# Substitutions in a minibinder against a probable bacterial transcriptional regulator

The target was a bacterial protein described as a probable transcriptional regulator.

Target sequence: MAQTDKHYFGTLLAQTSRAWRAELDRRLSHLGLSQARWLVLLHLARHRDSPTQRELAQSVGVEGPTLARLLDGLESQGLVRRLAVAEDRRAKHIVLTPKADVLIADIEAIAASVRNDVLTGIDESEQALCQQVLLRILANLENR

The site was mostly helical and drew on both the N-terminal half of the chain and its C-terminal end, mixing hydrophobic side chains with polar and charged ones. The binder was a 64-residue miniprotein with two helices.

Starting binder sequence: SLDKFRYKAIDYSVEFDNALAKYERLVEEAEEGGPDDDIEDAEEDAFLDFVYYAVLVLSALLNL

Predicted structure:
Amino acid sequence: MAQTDKHYFGTLLAQTSRAWRAELDRRLSHLGLSQARWLVLLHLARHRDSPTQRELAQSVGVEGPTLARLLDGLESQGLVRRLAVAEDRRAKHIVLTPKADVLIADIEAIAASVRNDVLTGIDESEQALCQQVLLRILANLENR
Amino acid sequence: SLDKFRYKAIDYSVEFDNALAKYERLVEEAEEGGPDDDIEDAEEDAFLDFVYYAVLVLSALLNL
């Protein structure tokens, strides 16, 4: 009974997620970006069209003033621009710069490298089974 | 499928950090105080929230 804990499996899942994020953050640390800032960059890269600040805040899941401060930082780093668009002069649209495109490619390459390292020795069938289990756990949690 | 969570898990990074902070605070409160059913219930709810967002983030990490 020394190691039985009703929370053990769930804690292991959470600890794994935390450790994986920590390793990713460690390998991204030389890029000079906080996690919040590179998250905004990846969201912008995902958008098909340049979003407004309001749309981006909704996508990122942060309050408007928080996003405004993050965008100030990214703009000072030359990574984003706030542009008035002729069709919509009341709202500024957020645009990635070419400097940001290079940085985003670096972030994606580092993330892929971390994923490959973390999954060393875990074959595709094991990964697929794990993914199916994770989806079932999510479904059960959504029904709480 | 996990593909629909790829970009959603990026969205959940803030929720993950918030749920983690809440869970850690409640664990500390439970350790500092005596037995309290309301704190234990709040801790369990926070734990399940933390696990939920941890799994969402894991799904995204697997697909980056």

All structures and binding effects described here were inferred by computation, and none was observed in an experiment. Each step made one substitution in the template, meaning the best design up to that point, and was judged against it.

## Step 1: L48T

Binder L48, in helix 2, was replaced by threonine. The starting design could not be placed reliably on the target, so the leucine had no assignable partners.

The variant was expected to be a weaker binder, and the starting design remained the template. Its placement was also uncertain, leaving no contacts to explain the result. Threonine branches close to the backbone and suits a helix less well than leucine, which may have played a part.

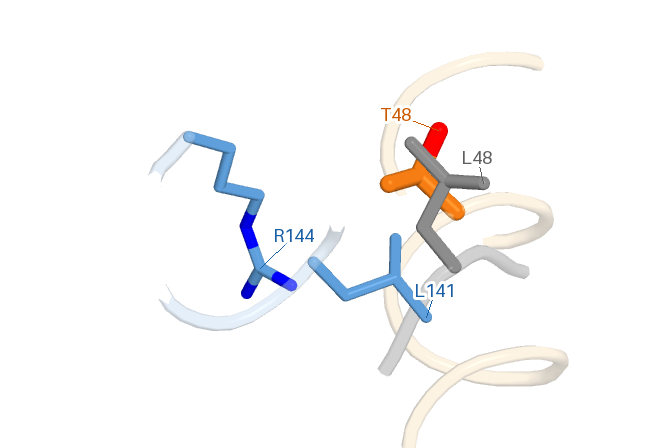
L48T, with the old side chain in gray, the new one in orange, and target L141 and R144 in blue. These views use one predicted model apiece and draw its polar contacts as dashes; the discussion ignores those that don't recur across predictions.

## Step 2: L20E

Glutamate took the place of L20 in the binder's helix 1. With the template's position unresolved, what this leucine touched was unknown.

The result was expected to be a far stronger binder and became the template. E20 formed a salt bridge with target R18. A carboxylate can pair with arginine's positive charge as leucine cannot, and this pairing probably helped to hold helix 1 in a defined position on the target.

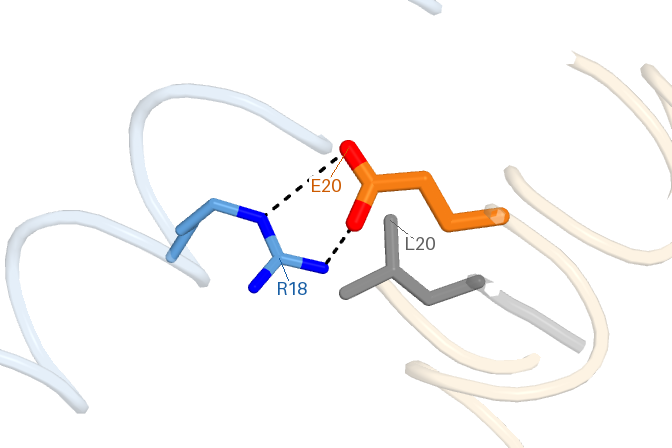
L20E, shown with target R18.

## Step 3: D11K

This substitution reversed the charge at binder position 11, in helix 1. The aspartate had rested against target H43, hydrogen-bonded to it, and formed a salt bridge with target R46.

With lysine, the design was expected to be a stronger binder, so D11K was carried forward alongside L20E. K11 lay against G61 in a target loop. Binder K8 gained a hydrogen bond to the backbone of target Q58, and binder R6 came up against target R46 despite their like charges. The salt bridge between binder E44 and target K6 disappeared.

Such scattered changes suggested that the binder had shifted on the site. The benefit may have come from that new seating as a whole, since the lysine's own contact was modest.

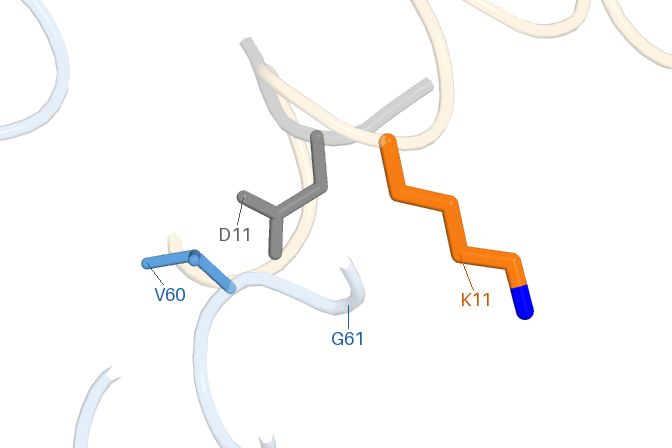
D11K near target V60 and G61, with the old binder laid onto the new pose.

## Step 4: Y52L

In helix 2, binder Y52 was changed to leucine. The tyrosine had lain across target L138, L141 and E142, with a hydrogen bond to E142.

Predicted binding was about the same, and the template kept its tyrosine. L52 reached only target L141, which the neighboring binder residue V51 now touched as well. That hydrophobic contact may have offset the losses, or the ring and its hydrogen bond may have contributed little to begin with.

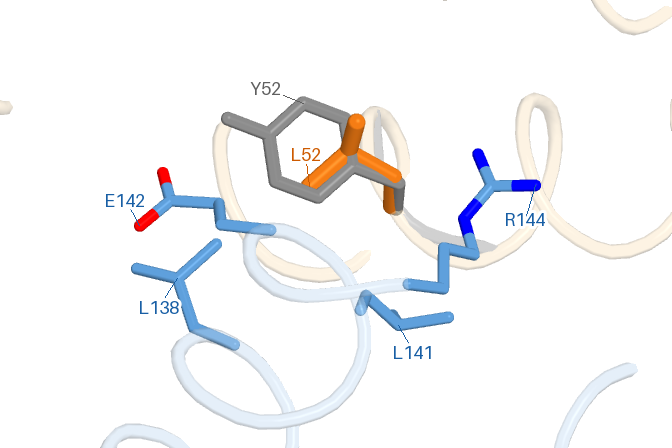
Y52L, shown with target L138, L141, E142 and R144.

## Step 5: E20F

Binder E20, the helix 1 residue that formed a salt bridge with target R18, was replaced by phenylalanine.

A far weaker binder was expected from this change, and E20 stayed. The ring still leaned on R18 but could not pair with its charge. Further along the helix, binder F5 lost touch with target L135, binder R6 no longer rested on target R46, and binder K8 lost its hydrogen bond to the backbone of target S59. New contact between binder Y23 and target H7, including a hydrogen bond, did not compensate.

Both leucine and phenylalanine had now fared much worse than glutamate here. The likely lesson was that R18 called for an opposite charge, and hydrophobic bulk could not stand in for it.

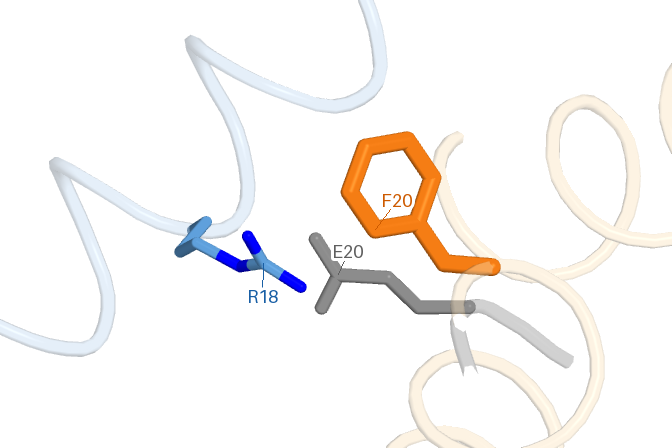
E20F, shown with target R18.

## Step 6: I10V

Binder I10, in helix 1, was shortened to valine. It had occupied a hydrophobic patch formed by target L39, V40, V60 and V62.

The variant was expected to be neither a stronger nor a weaker binder, and it was not carried forward. V10 lost V40 but still met L39, V60 and V62. The smaller side chain apparently covered enough of the patch.

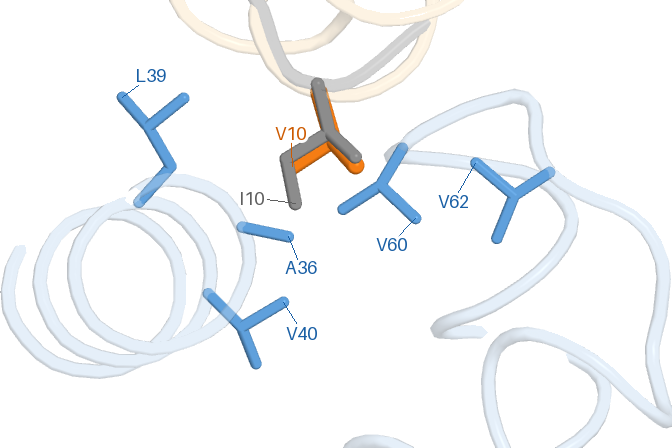
I10V among target A36, L39, V40, V60 and V62.

## Step 7: Y7D

Aspartate replaced binder Y7, a helix 1 residue that had leaned against target H43.

This design was expected to be a stronger binder, and Y7D joined L20E and D11K in the template. D7 kept the contact with H43 and added a hydrogen bond to target H47. On the other helix, binder L62 gained contact with target L119.

A short hydrogen-bond acceptor plausibly suited these histidines better than a large ring did. Its negative charge may also have eased the closeness of binder R6 to target R46, although D7 formed no salt bridge with the target.

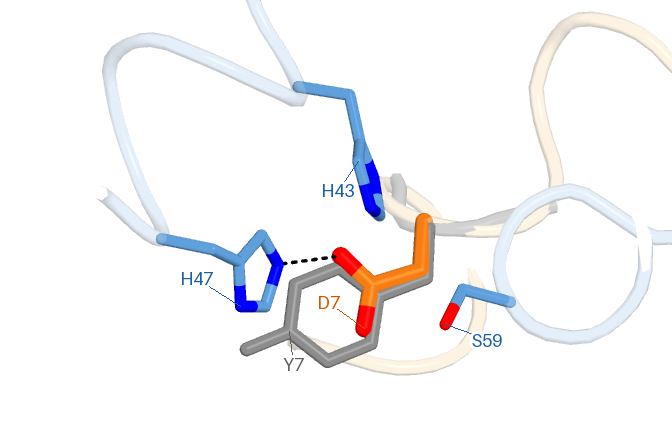
Y7D, shown with target H43, H47 and S59.

## Step 8: L48M

Binder L48 was changed to methionine. In the current template, this helix 2 leucine touched target L141 and R144.

The expected strength of binding was essentially unchanged, so leucine was retained. M48 stayed against L141 but no longer met R144. Methionine is hydrophobic and similar in size to leucine, and the lost contact seemed to matter little.

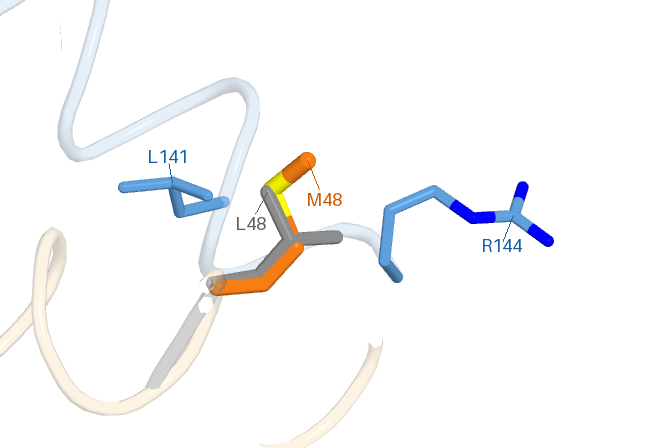
L48M beside target L141 and R144.

## Step 9: L2D

Near the start of helix 1, binder L2 was replaced by aspartate. The leucine had made no consistent contact with the target.

The variant was expected to be a comparable binder, and the template stood. D2 only grazed target Q131. The position probably lay too far toward the edge of the interface for a new charge to count.

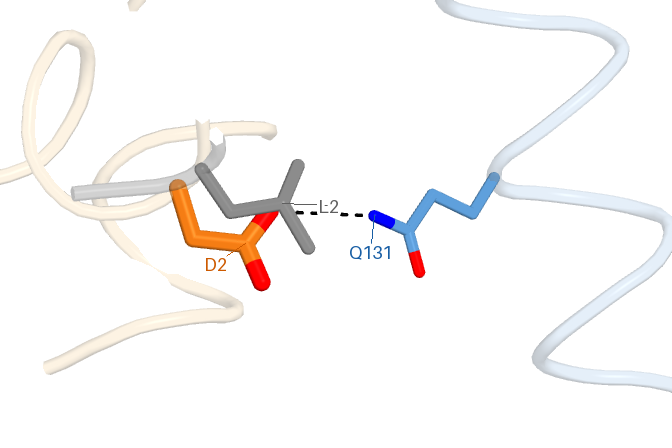
L2D, shown with target Q131.

## Step 10: K8Q

Glutamine was substituted for binder K8 in helix 1. The lysine had hydrogen-bonded to the backbone of target Q58 and S59 while lying along S59 and V60.

No real change in binding was predicted, and K8 remained. Q8 kept only the hydrogen bond to the S59 backbone. An amide can donate to a backbone carbonyl much as lysine can, and the lysine's charge and additional contacts appeared dispensable.

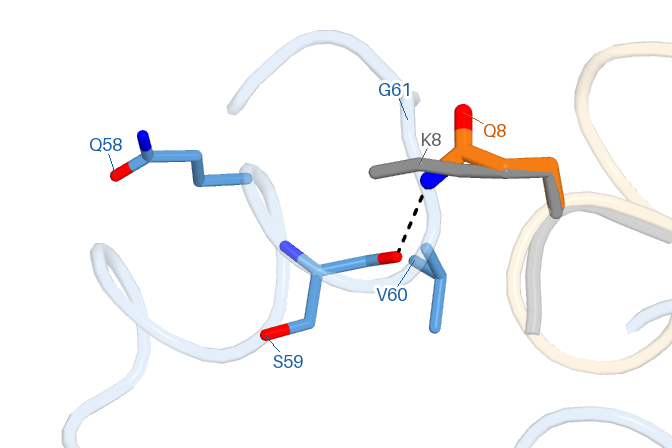
K8Q alongside target Q58, S59, V60 and G61.

## Step 11: L48S

Binder L48, which sat against target L141 and R144, was exchanged for the small, polar serine.

This variant was expected to bind about as well as the template, which was left as it was. S48 touched R144 but not L141, and binder Y23 gained a hydrogen bond to target H7.

Together with L48M, this suggested that neither of the leucine's contacts was essential alone. Threonine had been tested in the starting design, so its poorer showing could have reflected either that background or its branched shape.

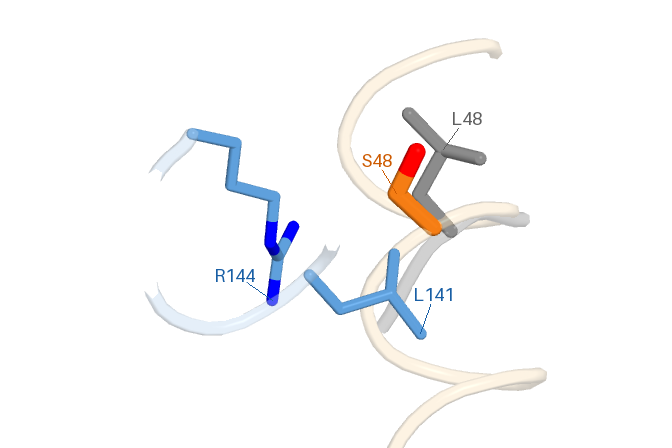
L48S beside target L141 and R144.

## Step 12: I10L

Binder I10 was replaced by its isomer, leucine. In this template the isoleucine contacted target L39, V40 and V62.

A binder of similar strength was expected, and I10 was kept. L10 met target A36, L39, V60 and V62, leaving V40. Meanwhile, binder K8 lost contact with target V60, and binder L61 with target R21. The different branching seemed to redistribute the contacts with no net benefit.

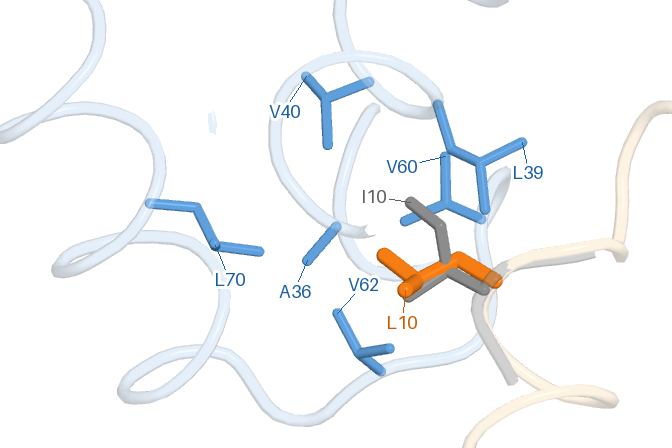
I10L among target A36, L39, V40, V60, V62 and L70.

## Step 13: L61M

Toward the end of helix 2, binder L61 was changed to methionine. It had nestled against target S17, W20 and R21.

Modelled binding stayed about level, and the substitution was set aside. M61 kept W20 and R21 and traded S17 for target L24, while binder L58 lost contact with target L134. Either hydrophobic side chain appeared able to cover the tryptophan and the nearby arginine.

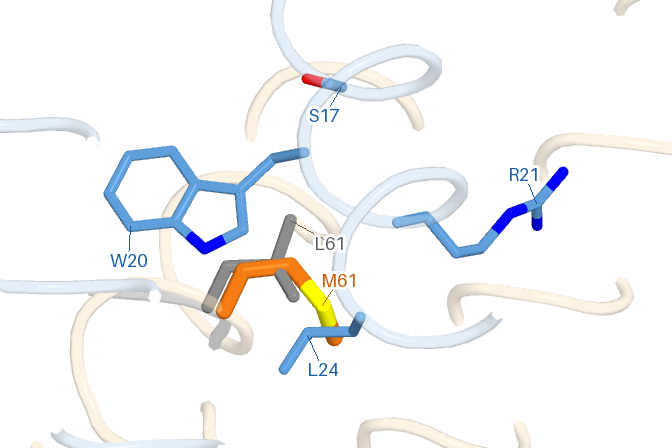
L61M, shown with target S17, W20, R21 and L24.

## Step 14: I10F

Phenylalanine was placed at binder position 10, where isoleucine touched target L39, V40 and V62.

The design was expected to be about as strong a binder as the template and did not replace it. F10 contacted target A36, L39 and V62, and binder Y23 gained a hydrogen bond to target H7. Valine, isoleucine, leucine and phenylalanine had all reached L39 and V62, suggesting a patch that accepted hydrophobic groups of varied size and shape.

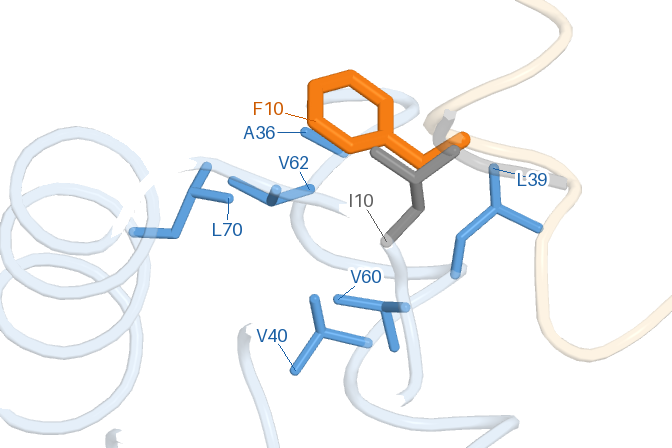
I10F among target A36, L39, V40, V60, V62 and L70.

## Step 15: K8N

Binder K8 was shortened to asparagine. The lysine had contacted target S59 and V60 and made hydrogen bonds to the backbone of Q58 and S59.

Neither a stronger nor a weaker binder was expected, and the template kept lysine. N8 merely brushed target V60 and G61, with the hydrogen bonds gone. This implied that even the bond preserved by glutamine had added little to predicted binding.

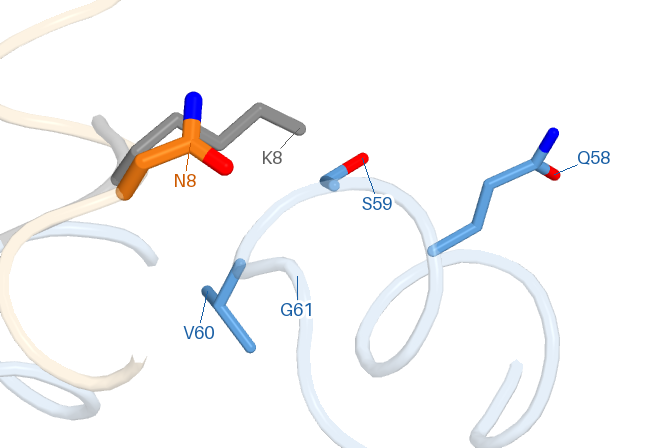
K8N alongside target Q58, S59, V60 and G61.

## Step 16: L2H

Histidine replaced binder L2, the early helix 1 residue that lacked a stable partner on the target.

Expected binding was much the same, and L2 stayed. H2 formed a hydrogen bond with target Q131. A bond at the rim of an interface competes with water, which could explain why histidine did no better than leucine or aspartate.

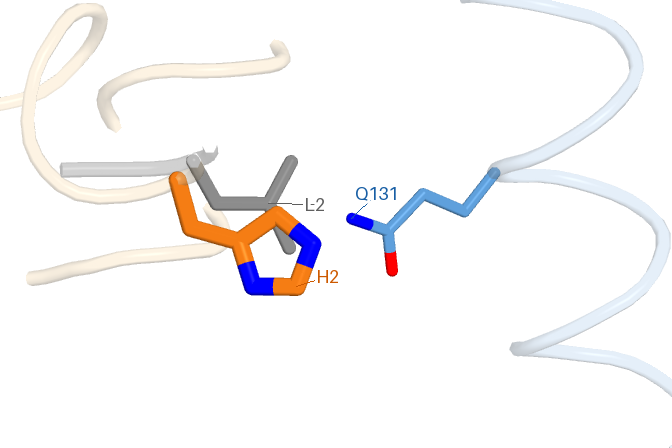
L2H, shown with target Q131.

## The final template: Y7D+D11K+L20E

The best design in the series carried Y7D+D11K+L20E. It was expected to be a far stronger binder than the starting design, and its interface was predicted with confidence.

Final binder sequence: SLDKFRDKAIKYSVEFDNAEAKYERLVEEAEEGGPDDDIEDAEEDAFLDFVYYAVLVLSALLNL

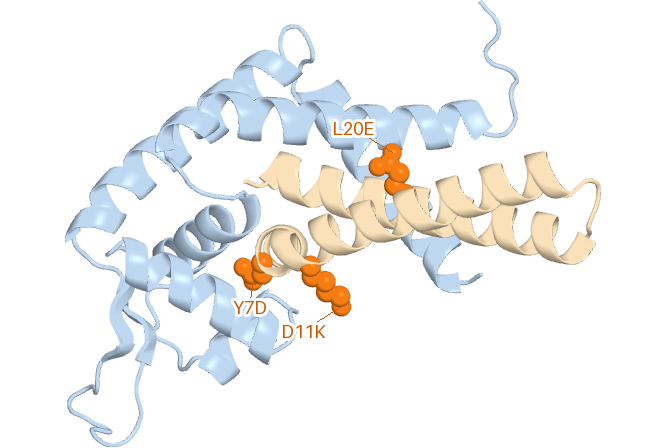
The whole final complex, with the target in pale blue, the binder in pale orange, and the side chains of Y7D+D11K+L20E as orange spheres.

## What the predictions favored for this target

The clearest preference was for an acidic side chain facing target R18. Binder E20 supplied it, beside binder D17, which formed salt bridges with target R18 and R21, and binder S13, which hydrogen-bonded to target R21 and Q35. Earlier in helix 1, the predictions favored aspartate over tyrosine at position 7, facing target H43 and H47. At position 11 they favored lysine over aspartate, even at the cost of a salt bridge.

Hydrophobic side chains made up much of the remaining interface. Binder I10 covered target L39 and V62, binder L58, L61 and L62 gathered around target W20, and binder F5, Y52, V55 and L56 met target L138. Binder F16 and F50 lay against target A14. Many of these binder residues, like D17 and S13, were never varied, so their importance was inferred from the modelled structure alone.

Binder position 10 accepted every hydrophobic residue tried, and the substitutions at positions 2, 8, 52 and 61 made little difference. Position 48 tolerated methionine and serine, although threonine was unfavorable in the starting design. Above all, the predictions argued against a hydrophobic residue at binder position 20 and favored keeping glutamate there, paired with target R18.